An arginine on one of the target's helices meets both hydrophobic and acidic side chains of the starting minibinder, a 65-residue helical protein. The target is methylated-DNA--[protein]-cysteine S-methyltransferase, a DNA repair enzyme from Acidithiobacillus. All structures and binding effects here are computed estimates that only experiments could confirm.

Target (possibly one domain of the protein): MLNQALRWQLDRVTTPLGVMLLVSDAQNTLRALDWADSEARMLDRLRLLYGSDGVTLTSGTAPQPVRNGLEAYWAGDLNAVSAIPVETAGTAFQQAAWAWLRSIPPGETRSYQEQARGMERASAVRAVGRANGANPIGIVIPCHRVIGANGTLTGYAGGIERKRWLLRHEGGDF

Starting binder: DEAYRIFRELQEKLDNGDLSVEEVLAELKKRVSKGEFEEFVKFLLEEAIDSKDKKAIKAYRKALQ

Predicted structure:
């Protein structure tokens, strides 16, 4: 039996941080969250995760729970995104790093060293940073909540300005 | 896609510390096409920039020319 290409939906949503891209699968699970000004990067990451012909995107509306959760998040209900169903591919290390990120509450931050220790990989701080930078589902997998040990915002795949905004939105002094 | 499988294998070895940045670059160069090499190294460079890994950034930029 031939396997069919995955047919997923791409939604484009205006937000305070620009036009957000949402990729959802046929089971209404969020697979990517990125930005219109970085769309090529998102498509490249989908190819890396699923193969060059593995995913076909069609224009569509993201599932109502995804849209409602993000809209509530923008409006100040910071925990509204925590229940959004997500699924990622990636290395076992990447998936462990991303799962760990979801344990960080809004309004809190962790250092890369704290994340590495929490993953029982204390010597792997650079690999943690790489995994966080490869996060395919921004905000919902909260890589923006990991910062340098001295409080610096270091880097963010969606841009340092978006990271700063998200942290301030969540109640931080950044 | 065999190249993408190779890349995922090498990423895991990099993450686990089994291979260095230089060893991953050498393996990619041997096992994937020039176009695939550039695609994968560009992705690795983006990750390194996001994590401010200066040594890796230098190595990946050199590999891309």
């Amino acid at each position: 039996m031939l396997n069919q290409a995955l047919r997923w939906q791409l939604d484009r949503v205006t937000t305070p941080l620009g036009v957000m891209l949402l990729v959802s699968d046929a089971q209404n699970t969020l697979r990517a969250l990125d930005w219109a000004d970085s769309e090529a990067r998102m498509l490249d990451r989908l190819r890396l995760l699923y193969g060059s012909d593995g995913v076909t995107l069609t224009s569509g509306t993201a599932p109502q729970p995804v849209r409602n959760g993000l809209e509530a998040y923008w409006a100040g209900d910071l925990n509204a995104v925590s229940a959004i169903p997500v699924e990622t591919a990636g290395t076992a290390f990447q998936q462990a790093a991303w799962a760990w990120l979801r344990s960080i509450p809004p309004g809190e931050t962790r250092s890369y060293q704290e994340q590495a220790r929490g993953m029982e990989r204390a010597s792997a701080v650079r690999a943690v940073g790489r995994a966080n930078g490869a996060n395919p589902i921004g905000i919902v997998i909260p890589c923006h909540r990991v910062i340098g040990a001295n409080g610096t915002l270091t880097g963010y795949a969606g841009g340092i300005e978006r990271k700063r905004w998200l942290l301030r939105h969540e109640g931080g002094d950044f | 896609d065999e190249a993408y499988r190779i890349f995922r294998e090498l990423q895991e070895k990099l993450d686990n510390g089994d291979l260095s940045v230089e060893e991953v670059l050498a393996e990619l160069k041997k096992r994937v096409s020039k176009g695939e090499f550039e695609e994968f190294v560009k992705f690795l460079l983006e990750e390194a920039i996001d994590s401010k890994d200066k040594k890796a950034i230098k190595a990946y930029r050199k590999a891309l020319q």

That arginine is the target's R130. Each round mutates the best design so far and is compared with it.

When Y4E/D50S/D53P is applied, predicted binding weakens. The binder's Y4 rested against the target's R47, L48 and S52, its D50 against A157, and its D53 formed a salt bridge with R130. Proline cannot supply that charge, but the variant has no reliable placement to show which loss matters.

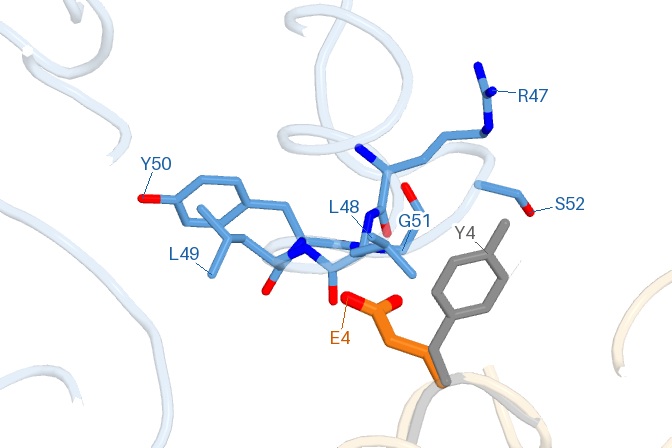
Y4E, overlaid on the earlier pose near the target's R47, L48 and S52, with the old side chain gray, the new one orange and target residues blue. In every panel, a dashed line is a polar contact in that particular model; only those that persist from model to model count as bonds in the text.

Following D15G/K52F, the binder is expected to bind more weakly. Its D15 hydrogen-bonded to the target's T91 and paired with R130, while its K52 bonded to the backbone of T154. Neither replacement has a polar side chain, which may be why the modelled complex becomes uncertain.

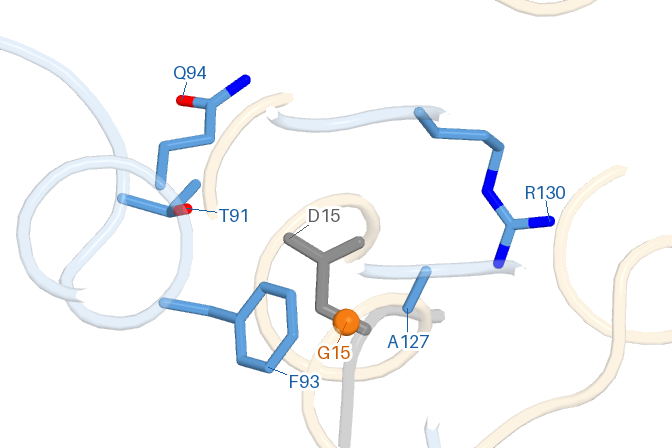
D15G beside the target's T91, F93 and R130.

In the presence of E39D/F40W, modelled binding appears diminished. The binder's E39 paired with the target's R47, and its F40 lay against L48. A shorter acid and a bulkier ring could both fit poorly, though no dependable pose confirms this.

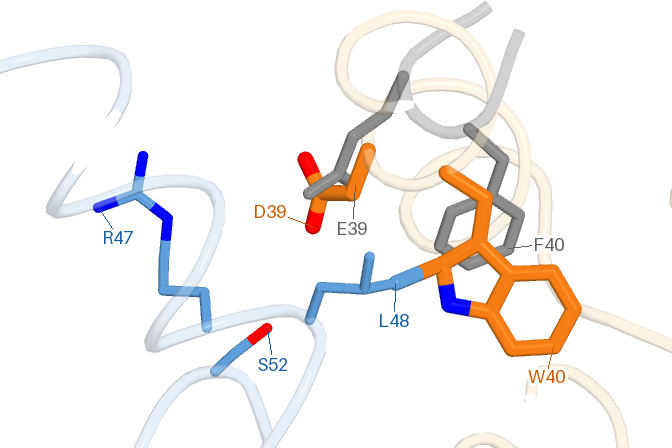
E39D/F40W near the target's R47 and L48.

Predicted affinity after Y4Q/E46W/D50R decreases, and the binder's position is unresolved. Its Y4 ring is gone, and its E46, at the fringe of the target's R41 and R45, becomes bulky. Arginine at binder position 50 also brings positive charge to an arginine-rich surface.

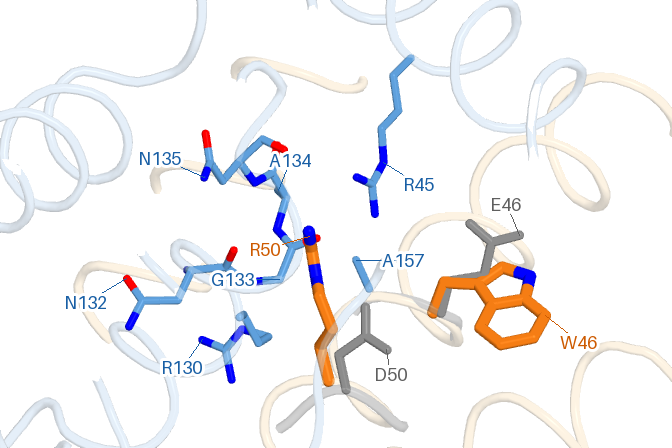
E46W/D50R, overlaid on the earlier pose near the target's R45, G133 and A157.

Next comes D50N/S51G, and the prediction is enhanced binding. The binder's N50 keeps the aspartate's contact with the target's A157 and adds G133, while position 51 now only grazes G129 and R130. A neutral amide may suit this patch of small, uncharged residues. Both mutations are carried forward.

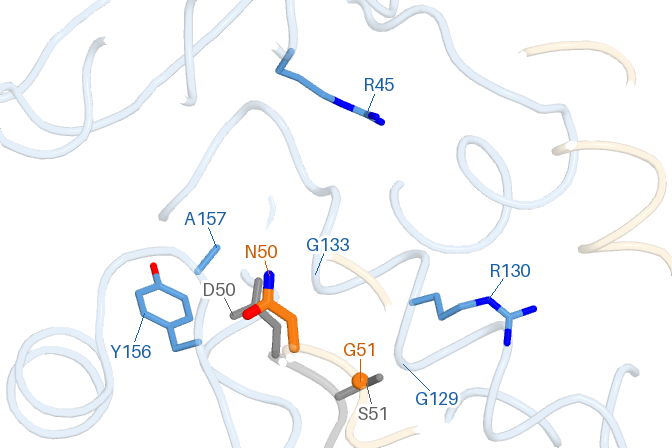
D50N/S51G by the target's G129, G133 and A157.

The computed effect of Q11S/D15L/E39D on affinity is strongly detrimental, with no convincing bound arrangement. The binder's Q11 had little contact to lose. Leucine, however, cannot reproduce its D15 side-chain bond to the target's T91, and the acid facing the target's R47 is again shortened.

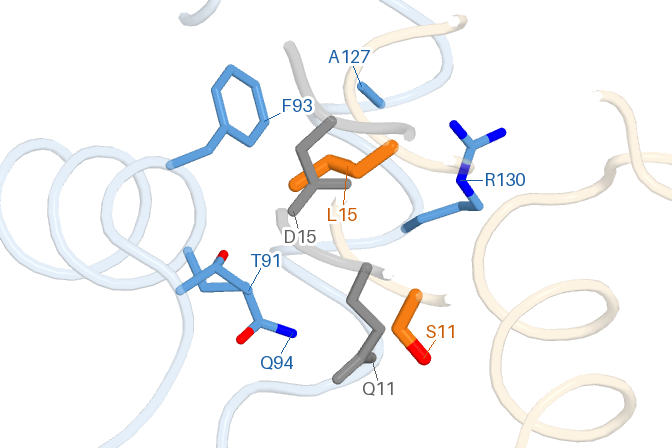
Q11S/D15L near the target's T91, F93 and Q94.

When E12Y/E47R is applied, binding should weaken sharply. The binder's E12 touched the target's T91 and bonded to the backbone of A92, and its E47 lay on A134. An arginine between the target's R45 and R130 plausibly meets repulsion, although the pose is too uncertain to tell.

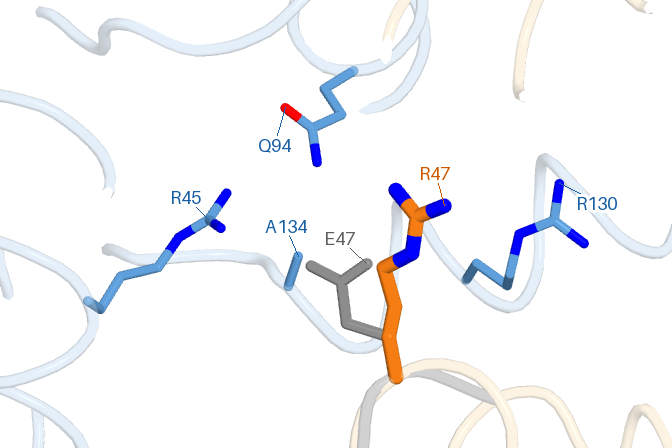
E47R, overlaid on the earlier pose among the target's R45, R130 and A134.

Following D1E/F40Y/D53N, the binder is predicted to bind much more weakly and cannot be placed reliably. Its D1 hydrogen-bonded to the target's S52, and its F40 touched L48. The mutations look conservative, yet D53N removes the charge that paired with the target's R130.

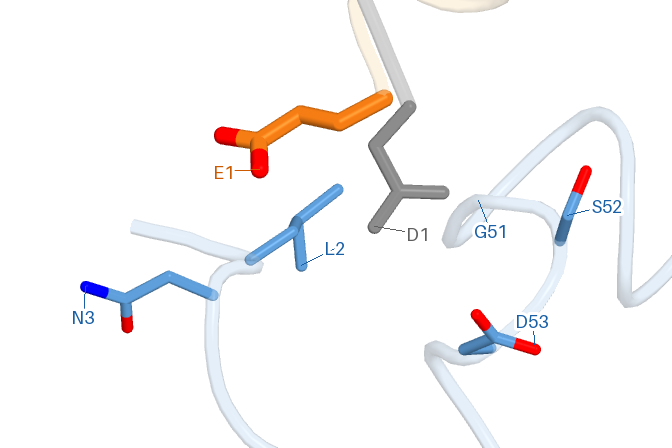
D1E near the target's G51 and S52.

In the presence of D1N/D15S/E46Q, computed binding appears greatly diminished, with no settled pose. The binder gives up acids that met the target's S52, T91 and R41, respectively. Losing so much negative charge may be costly against this basic site.

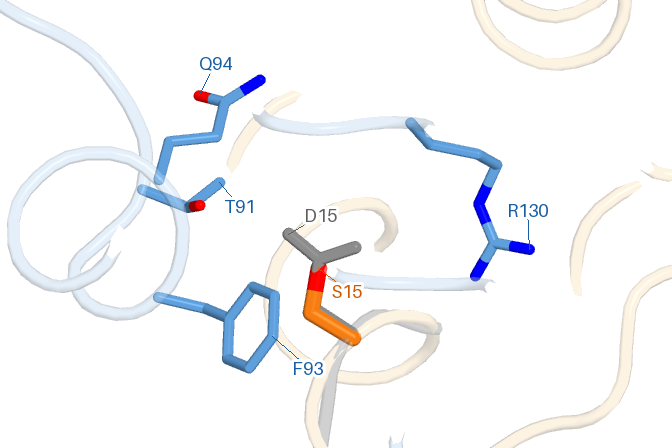
D15S by the target's T91, F93 and R130.

Predicted affinity after K42R/E47N/A48S increases. Where the binder's E47 touched only the target's A134, N47 also lies against R130 and G133, suggesting that the shorter side chain fits more snugly. The binder's R42 makes no lasting contact, and its S48, like the alanine before it, just brushes R130. All three are kept.

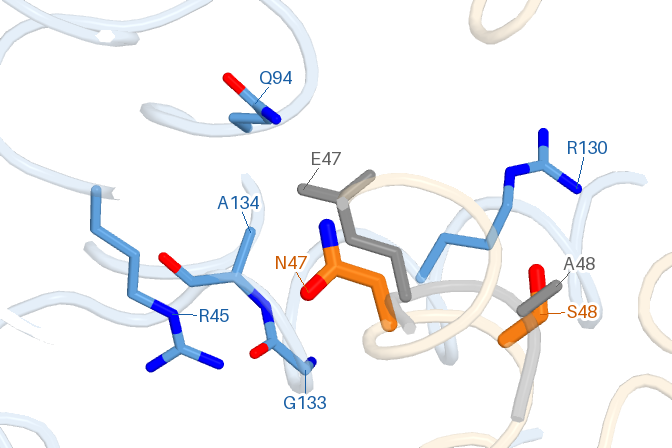
E47N/A48S near the target's R130, G133 and A134.

For F40Y/N47D, the prediction is essentially unchanged binding. The binder's D47 gains a salt bridge with the target's R45 but leaves R130 and G133. Its Y40 comes away from L48, and its D1 from G51 and S52. Gains and losses may cancel, and the pair is not adopted.

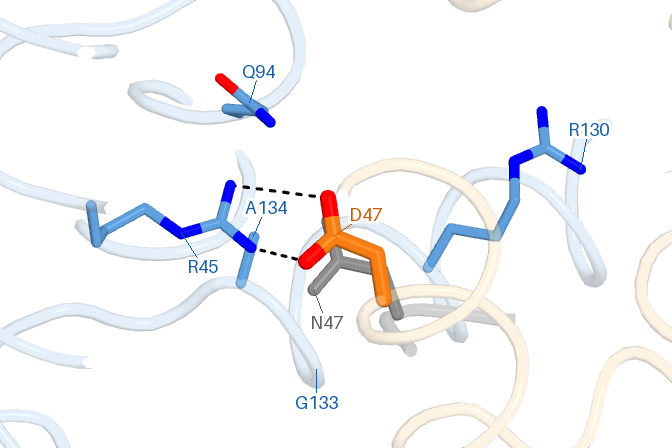
N47D among the target's R45, R130 and A134.

The expected effect of R8Q/E12K/N50E is detrimental. Binder position 8 shifts its backbone partner from the target's L49 to L48, and K12 still touches T91. The binder's E50 gains hydrogen bonds to the target's Y112 and the loop from T154 to A157. The contacts do not explain the decline, a reminder that more bonds need not improve a prediction.

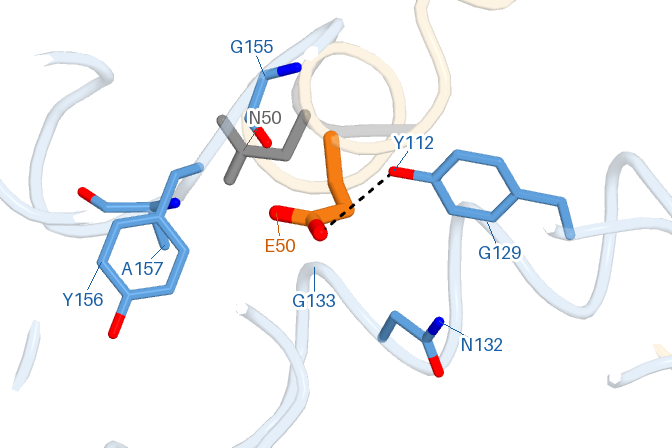
N50E by the target's Y112, G155 and A157.

When R8V/E46G/N47P is applied, binding should weaken greatly. The binder loses the side chains that bonded to the target's L49 backbone and paired with R41. Adjacent glycine and proline probably also destabilize its third helix, and no trustworthy pose emerges.

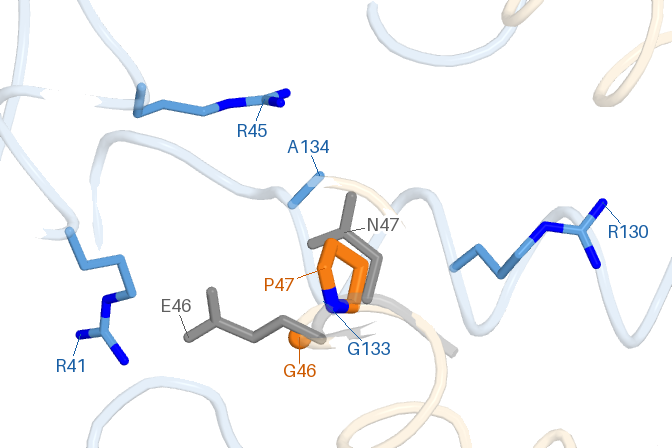
E46G/N47P near the target's R41, R45 and A134.

Following Y4M/D15Y/N50L, the binder is expected to bind far more weakly, with its placement in doubt. Methionine lacks the hydroxyl that could bond to the target's R47, tyrosine cannot pair with R130 as D15 did, and leucine removes the amide beside G133. These greasier side chains may suit polar surroundings poorly.

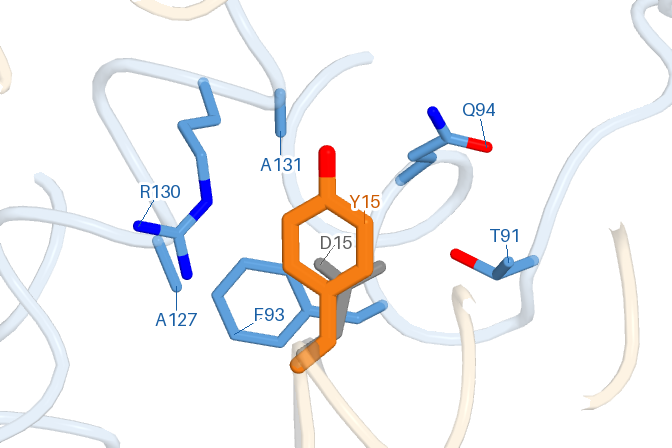
D15Y near the target's T91, F93 and R130.

In the presence of D1S/Y4R, modelled binding appears enhanced. The binder's S1 gives up the aspartate's bonds to the target's S52. Its R4 lies along the target's L48 and G51, where tyrosine met R47, L48 and S52. Arginine's long stem may substitute for the ring, but the contacts leave the gain unexplained. Both mutations stay.

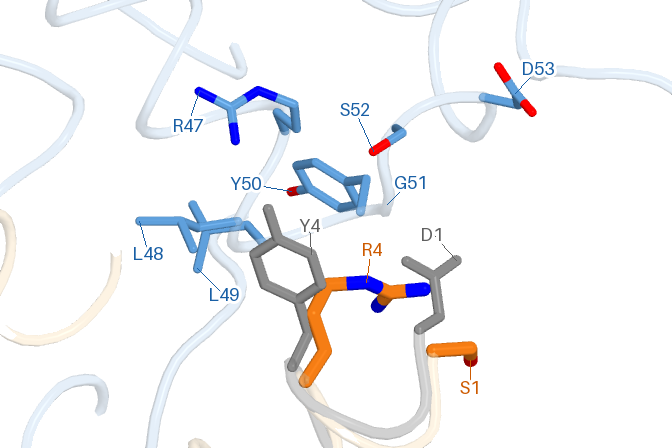
D1S/Y4R by the target's L48, G51 and S52.

Predicted affinity after F43A/E46V decreases steeply, and the complex is poorly defined. The binder's F43 covered the target's R45 and L48, and its E46 paired with R41. Alanine likely leaves a hydrophobic gap, while valine cannot form the salt bridge.

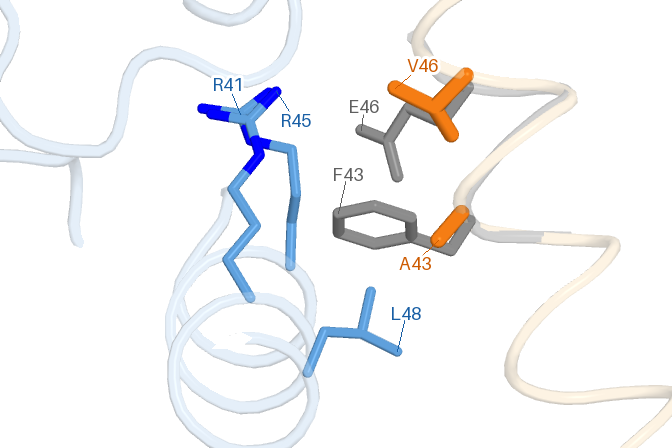
F43A/E46V beside the target's R41, R45 and L48.

With E12K/K52R, the prediction is much reduced binding. The binder's K12 scarcely reaches the target's T91, which glutamate lay against, while its R52 keeps T154 and adds Y112. These modest shifts hardly account for the drop, though reversing an acid's charge near a basic surface may contribute.

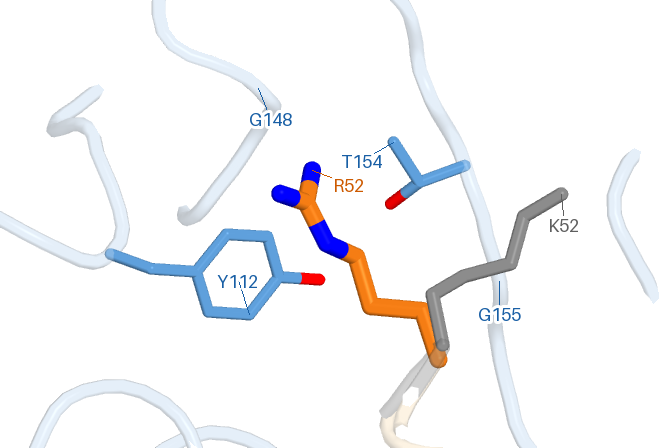
K52R near the target's Y112 and T154.

The computed effect of R4Q/G51Q is detrimental. The binder's Q4 retains the target's G51 but loses L48, and its Q51 bonds to the backbone of G129. Elsewhere, the binder's D15 trades its bonds to T91 and R121 for a salt bridge with R130, and its N47 loses a bond to R45. The binder may have shifted unfavorably.

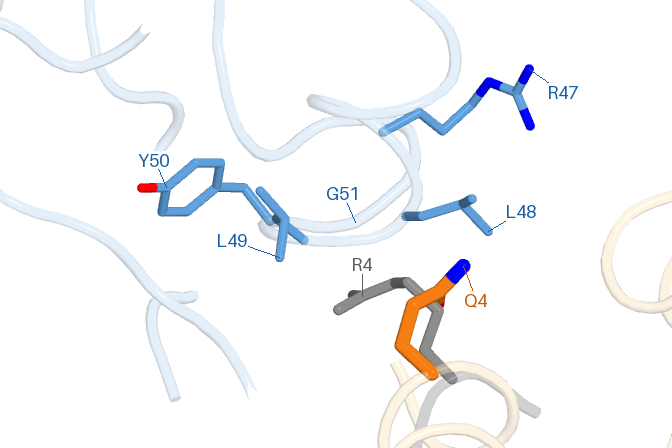
R4Q by the target's L48 and G51.

When E2R/G35E/K52G is applied, binding should strengthen greatly. Binder positions 2 and 35 have no steady target contact before or after, and G52 only skims the target's T154, where lysine rested. The binder's N50 gains a backbone-to-backbone hydrogen bond with Y156. Glycine may let the chains approach, and E35 may steady the binder's helix, but their contributions cannot be separated. All three are retained.

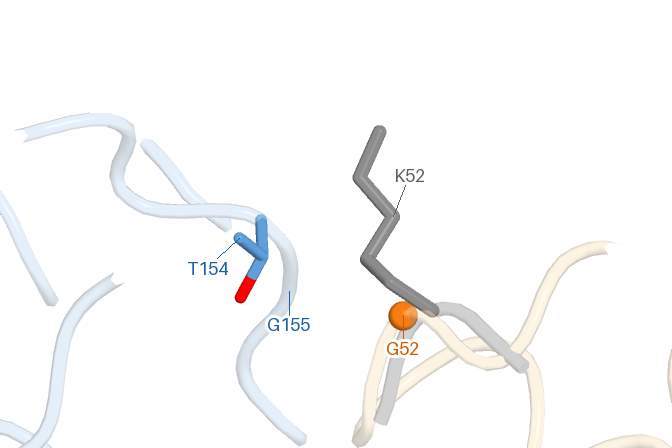
K52G next to the target's T154 and G155.

The best design overall combines D1S/E2R/Y4R/G35E/K42R/E47N/A48S/D50N/S51G/K52G. It has a confidently modelled interface and is predicted to bind far better than the start.

Final binder: SRARRIFRELQEKLDNGDLSVEEVLAELKKRVSKEEFEEFVRFLLENSINGGDKKAIKAYRKALQ

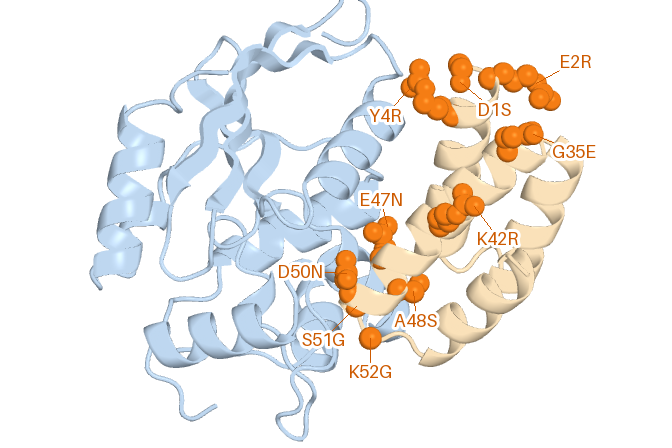
The final complex, with the target pale blue, the binder pale orange and side chains that differ from the start as orange spheres.

The predictions favor a binder that covers the target's L48 with hydrophobic surface, supplied here by F7, F40, F43 and the stem of R4. They also favor well-placed acids: the binder's E46 against the target's R41, D53 against R126 and R130, and E12 and D15 hydrogen-bonding around T91 and A92. Near the target's G133, A134 and Y156, compact side chains fare best, with asparagine at binder positions 47 and 50 and glycine at 51 and 52. Aspartate also appears tolerated at 47.

The predictions disfavor replacing those acids, shrinking the binder's F43, putting proline in its third helix, or placing long or bulky side chains at positions 50 to 52. Because every mutation was tried in combination, these preferences are inferences from recurring patterns and modelled contacts.